A surface that mixes side-chain amides, carboxylates and a few hydrophobic groups poses a problem of compensation: each polar group that a binder covers gives up water and needs a partner in return. The site considered here, on a DUF1540 domain-containing protein from Clostridium, is such a surface, built mostly of loops and short strands. The binder is a nanobody. Nothing here is measured by experiment; structures and binding effects alike are computed predictions.

Target: MALGLMNVEKQNVQVSLANNNMTGLMCSVTSCAFNKENKCCNNSICVGGKLASQSSNTYCSSFQEAKFLVSLNENGKNSVYIECEAENCIHNKDGECSAENIIISSENINEYNDTMCGSFEVSIIK

Starting nanobody: QVQLVETGGGLVQPGGSLRLSCTASGFIFNFFFMNWVRQAPGKGLEWLSRISAYSHKIKYADSVKGRFTISRDNAKNTLYLQMNSLQPDDTAVYFCARSDFYGDDNVEYFDSWGQGTQVTVSS

Predicted complex (target, then binder):
């Protein structure tokens, strides 16, 4: 009785917060353990760079080097929830990315672990 | 195997404080939003709070806003709920729950739950 009741109630609980903004993600950082065919296996990532003034000042906080080959049972995701610390980016709405799609790429070809948000845009025109 | 284990419940007097912990294992904690949900005696489940994977988006139910603080330590795979100014109607079993999202409208669903920890607020 109690076990069955808890299972039914827990399965039926939905959060009225269904407005989570998911963003399409293309990630060219193939040195990341979570990169699968230029998609990310994470449900969410974080873009760092609180004081960033350009893309190269940003980075993916979720990056992990692939030299420890961990088998993931997850496929690459078409869209991902993106938390963002880059307060100067026009797409940053209260710590959440509002862009439809973003690109995570490497800035420095000599350091394969470098990451940046290639879709960073500063609102300095106005 | 996904496991969520709540600790820190107990008996407390009105106006008191408790800190709940939820230790996660069997999955990559940084991938997921985490939640606190409670069930008072004879009542249904009440969602309390949600924290995003990297803590930049935090939401609270109106019933606990200002009194409860959700946090997480991704290095320790642990979710926390600091509960202050507790009152008798906060008496409940408190659960941590992991969010997942379905692709249609990105509807949030709780796919894994802890066993719960009892919090009793009584003189």

Residues are numbered sequentially along each chain, not by an antibody scheme. In the starting model, the binder's CDR1 loop lies against target Phe34 and Asn42, CDR2 gathers around target Glu83, and CDR3 and the framework meet the target's N-terminal region. Each trial makes one edit to the incumbent, the best design so far.

The first trial is Phe31Asn, in CDR1, where the phenyl ring rests against target Phe34 and Asn42. The edit is flagged as probably tighter in predicted binding than the starting design, and is carried forward. Asn31 gives up target Phe34 but lies against Asn42 and Asn43, hydrogen bonding to the former and to the backbone of the latter. A small amide seems to satisfy these polar neighbours as a phenyl ring cannot.

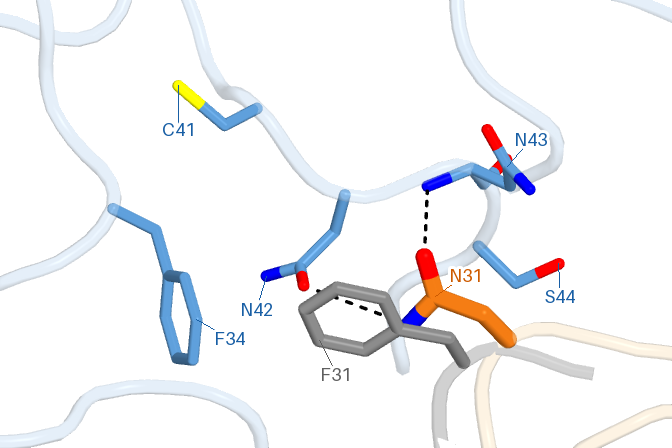
Phe31Asn, with the old side chain in gray, the new one in orange, and target residues including Phe34, Asn42 and Asn43 in blue. These views use one predicted model apiece and draw its polar contacts as dashes; some don't hold up in repeat predictions, and the text doesn't count them.

Tyr54Arg alters a CDR2 residue that touches target Ser44, Ile45, Cys46 and Glu83, hydrogen bonds to Ser62, and bonds through its backbone to Glu83. The calculations indicate that the edit strongly disfavors complex formation, so the incumbent stands. No reliable binding geometry emerges. Arginine can donate hydrogen bonds, but its flexible, charged chain is presumably a poor substitute for the ring.

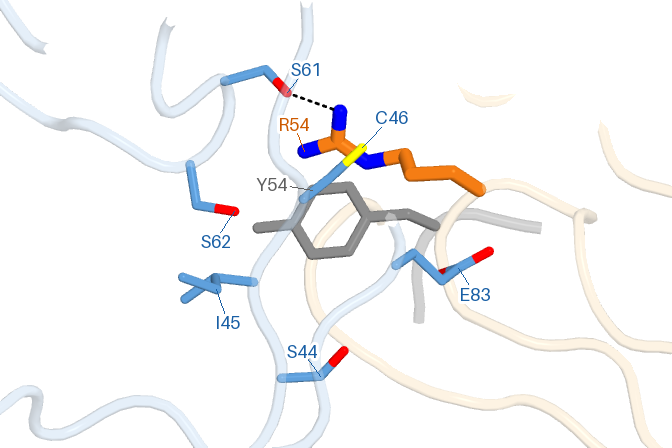
Tyr54Arg beside target Ser44, Ile45, Cys46, Ser62 and Glu83.

Tyr54Asn replaces the same ring, and its bond to target Ser62, with a short amide. Swapping in asparagine is predicted to leave a far weaker binder, and tyrosine stays. Again the complex cannot be placed with confidence. The amide is probably too small to cover target Ile45 and Cys46 while reaching Ser62.

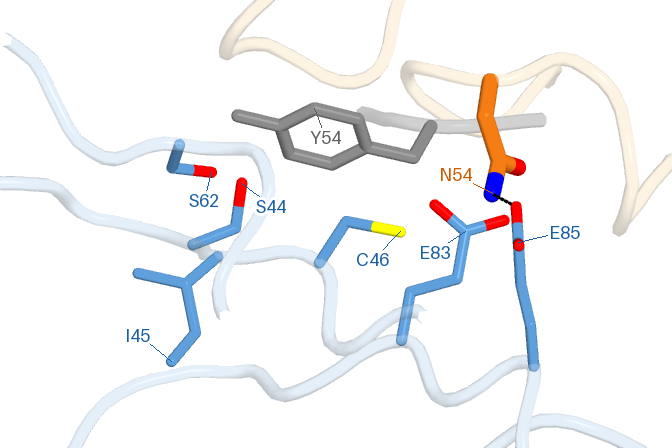
Tyr54Asn with target Ile45, Cys46, Ser62, Glu83 and Glu85.

In CDR3, Tyr102Asp changes a residue that only grazes target Asn43 and Lys77. By the computed comparison it is likely a setback, and it is dropped. Asp102 finds no lasting partner and the binder shifts; its Asn31 loses target Asn43, although its Lys57 gains a salt bridge to target Glu96. The tyrosine may help position the binder more than its light contacts suggest.

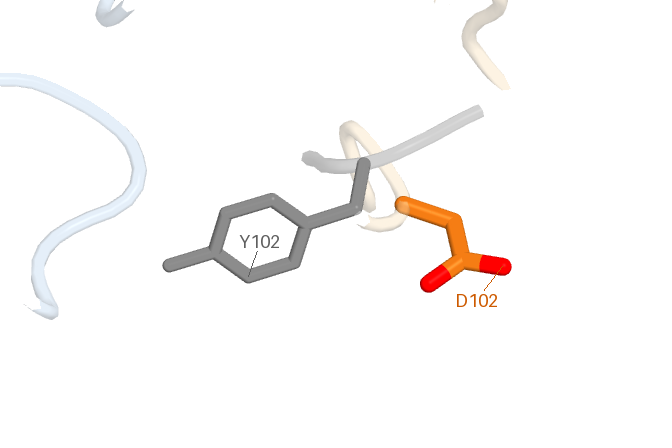
Tyr102Asp, with the old binder laid onto the new pose and no target residue near enough to draw.

Lys57Glu reverses a charge in CDR2, where the lysine forms a salt bridge with target Asp94 and a hydrogen bond to its backbone. Under this edit, modelled binding is far worse, and the lysine is retained. Both links vanish, Glu57 sits close to target Glu96, and the binder moves. Trading attraction for repulsion in an acidic loop is the likely cost, which new hydrogen bonds from CDR3 do not appear to repay.

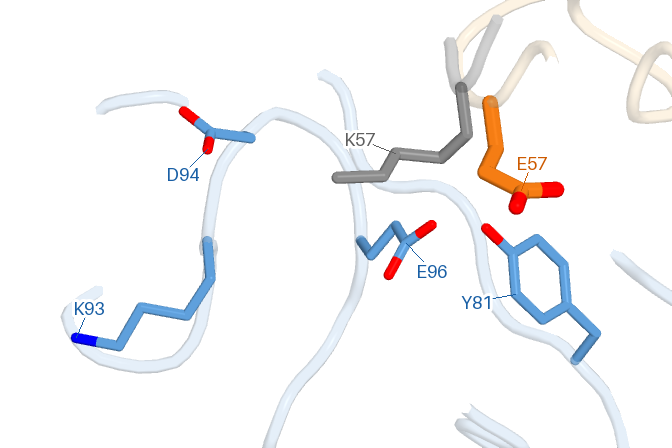
Lys57Glu near target Tyr81, Lys93, Asp94 and Glu96.

Asp100Ile changes a CDR3 residue that has no persistent contact with the target. With isoleucine, the model suggests, the nanobody may well bind less avidly, and the incumbent is unchanged. Ile100 merely brushes target Asn43. In the altered pose CDR3 gains contacts, but binder Asn31 parts from target Asn43 and binder Trp47 from target Val15, so the added hydrophobic group seems to disturb more than it supplies.

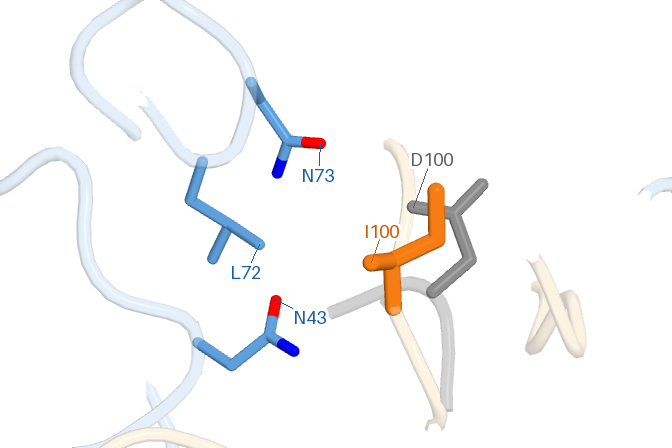
Asp100Ile, with the old binder laid onto the new pose, near target Asn43, Leu72 and Asn73.

Ser55Lys puts a positive charge in CDR2, at a position whose backbone hydrogen bonds to target Glu83. The prediction flags it as probably looser than the incumbent, and it is set aside. The binder shifts, the backbone bond is lost, and the lysine hardly meets Glu83. This carboxylate appears better served by a well-placed backbone than by a nearby opposite charge.

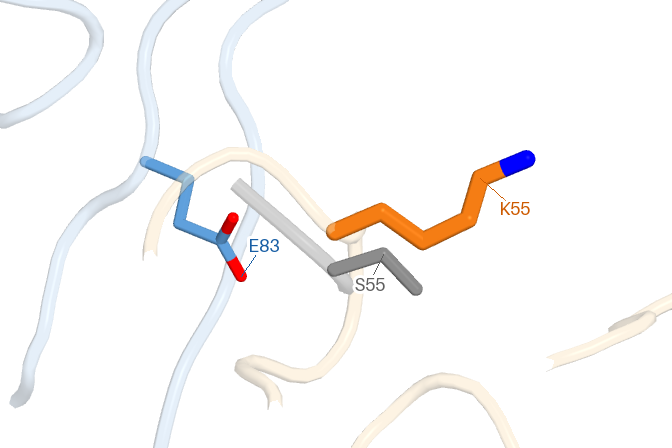
Ser55Lys beside target Glu83.

Tyr54Gly removes altogether the side chain that lies along target Ser44, Ile45 and Cys46. The calculations indicate that complex formation is heavily disfavored, and the edit is discarded. There is no dependable pose to inspect. Glycine could in principle keep the backbone bond to target Glu83, which suggests that the side chain itself matters, though a more flexible loop may also contribute.

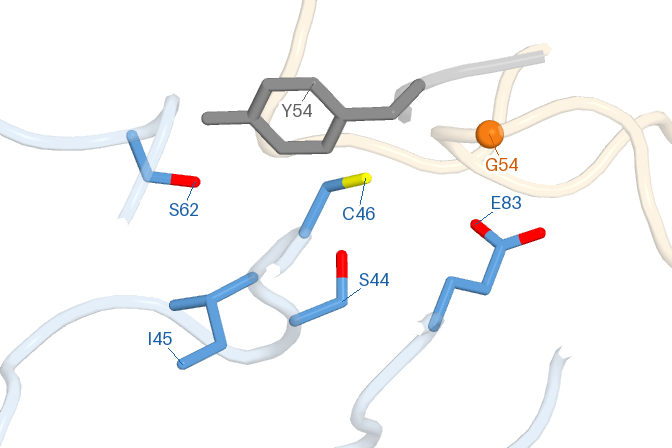
Tyr54Gly with target Ser44, Ile45, Cys46, Ser62 and Glu83.

Asp111Phe, near the end of CDR3, replaces a carboxylate in glancing contact with target Lys10. Swapping in phenylalanine is expected to leave a weaker binder, so aspartate remains. The ring only skims target Gln11, the pose changes, and binder Phe95 loses target Met6. These sparse contacts do not clearly explain the result.

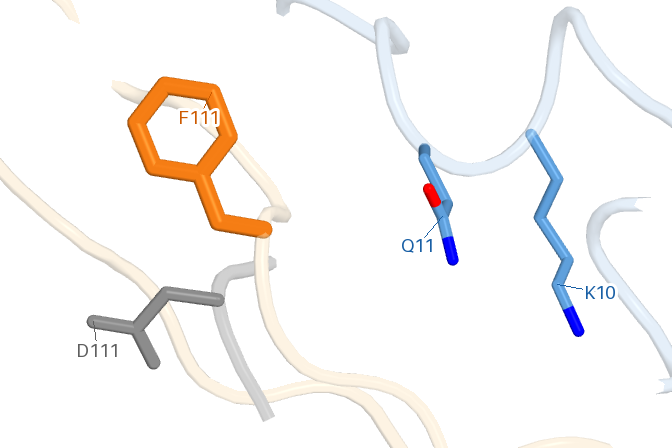
Asp111Phe near target Lys10 and Gln11.

Tyr54Leu offers an aliphatic side chain where the tyrosine covers target Ile45 and Cys46 and bonds to Ser62. In the model it is likely a large setback, and the incumbent holds. No trustworthy pose is found. Since charged, small polar, minimal and aliphatic replacements all fare badly, the site probably needs tyrosine's combination of flat ring, reach and hydroxyl, although no trial separates these features.

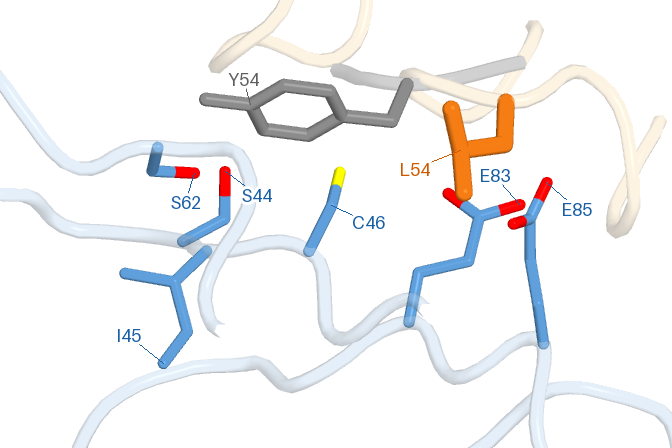
Tyr54Leu with target Ser44, Ile45, Cys46, Ser62 and Glu83.

Asn31Met returns to CDR1, replacing the amide that hydrogen bonds to target Asn42 and the Asn43 backbone. Under this edit, predicted binding is worse, and asparagine is kept. Methionine leans on target Phe34 and Asn42, as the original phenylalanine does, and makes neither hydrogen bond; binder Tyr54 also loses target Ser44 and Ile45. Two nonpolar residues now trail asparagine, pointing to hydrogen bonding as its advantage.

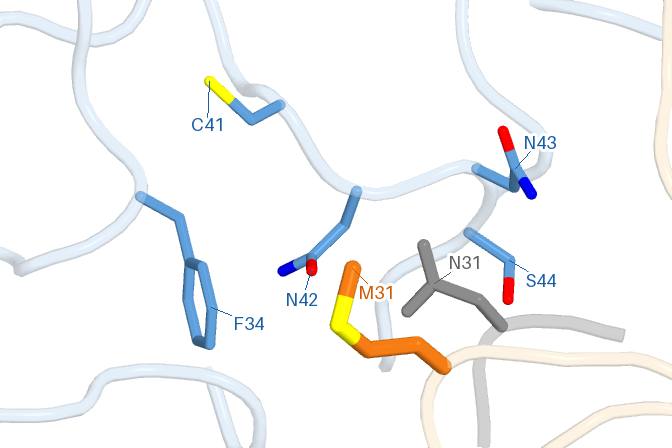
Asn31Met among target Phe34, Asn42, Asn43 and Ser44.

Ala53Pro edits a CDR2 residue whose backbone hydrogen bonds to target Glu83. With proline, the nanobody may well bind more avidly, according to the calculations, and the edit joins Phe31Asn in the incumbent. Proline has no backbone NH and forfeits that bond, but its ring settles against target Ser44 and Tyr81, while binder Asn30 gains a backbone hydrogen bond to target Ser44. The new contacts, perhaps helped by a stiffer loop, seem to outweigh the loss.

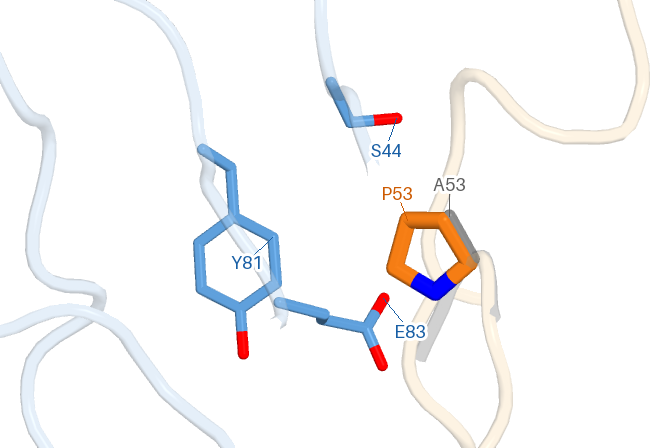
Ala53Pro with target Ser44, Tyr81 and Glu83.

Phe101Pro changes a CDR3 residue that lies against target Met22, Asn43 and Tyr81. It is flagged by the model as probably tighter than the incumbent, and is carried forward too. Pro101 keeps all those neighbours and adds a backbone hydrogen bond to target Asn20. Next to it, binder Tyr102 now rests on target Asn43 and bonds to the backbone of target Ser79. Proline plausibly holds the loop in a shape that presents both residues well.

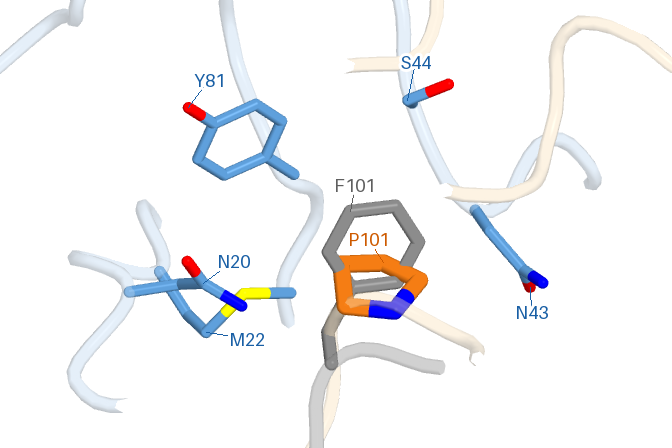
Phe101Pro among target Asn20, Met22, Asn43 and Tyr81.

Val107Leu lengthens a CDR3 side chain in contact with target Gln14. The calculations indicate that it is roughly neutral toward complex formation, so valine stays. Leucine touches the same glutamine, and its extra carbon apparently finds nothing further to bury.

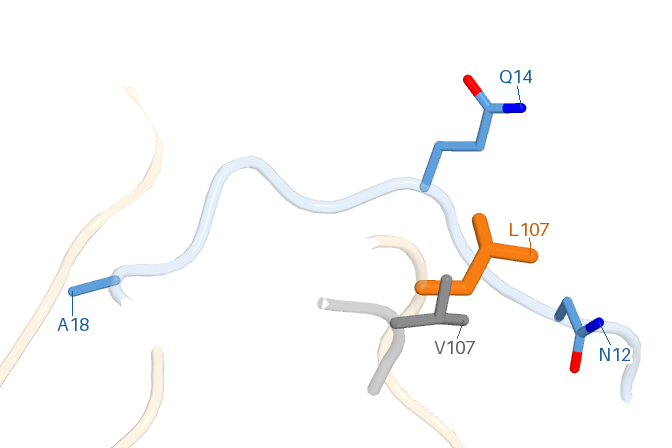
Val107Leu near target Asn12, Gln14 and Ala18.

Ser52Lys replaces a small CDR2 residue that hydrogen bonds to target Glu83. Swapping in lysine is predicted to leave a much weaker binder, and the edit is not kept. No credible pose remains to show why. The long side chain probably cannot fit where serine does, and may disrupt the loop around Glu83 despite its complementary charge.

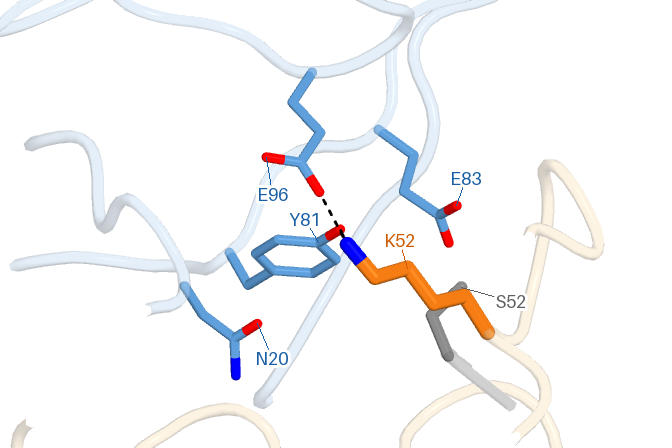
Ser52Lys with target Asn20, Tyr81, Glu83 and Glu96.

The best design overall is Phe31Asn/Ala53Pro/Phe101Pro. It is predicted to bind far better than the starting nanobody, and its interface is modelled with confidence.

Final nanobody: QVQLVETGGGLVQPGGSLRLSCTASGFIFNNFFMNWVRQAPGKGLEWLSRISPYSHKIKYADSVKGRFTISRDNAKNTLYLQMNSLQPDDTAVYFCARSDPYGDDNVEYFDSWGQGTQVTVSS

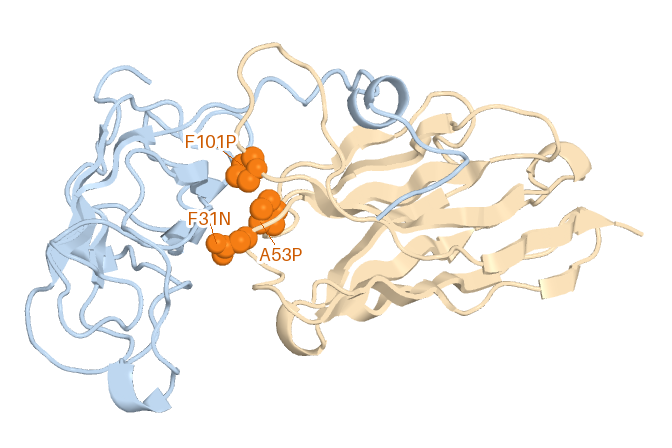
The whole final complex, with the target in pale blue, the binder in pale orange, and the side chains of Phe31Asn/Ala53Pro/Phe101Pro as orange spheres.

The predictions favor a binder anchored by CDR2. That means tyrosine at position 54, against the target strand from Ser44 to Cys46; small residues, here serines, at 52 and 55, bonding with target Glu83 alongside binder His56; and lysine at 57, facing target Asp94. Around this core they favor a hydrogen-bonding amide at binder position 31 for target Asn42 and Asn43, prolines at 53 and 101 against target Tyr81, and tyrosine over aspartate at 102. Position 107 accepts valine or leucine. They disfavor replacing binder Tyr54, putting an acid at 57, introducing lysine at 52 or 55 beside target Glu83, and exchanging the binder's peripheral Asp100 or Asp111 for a hydrophobic residue that has little to pack against.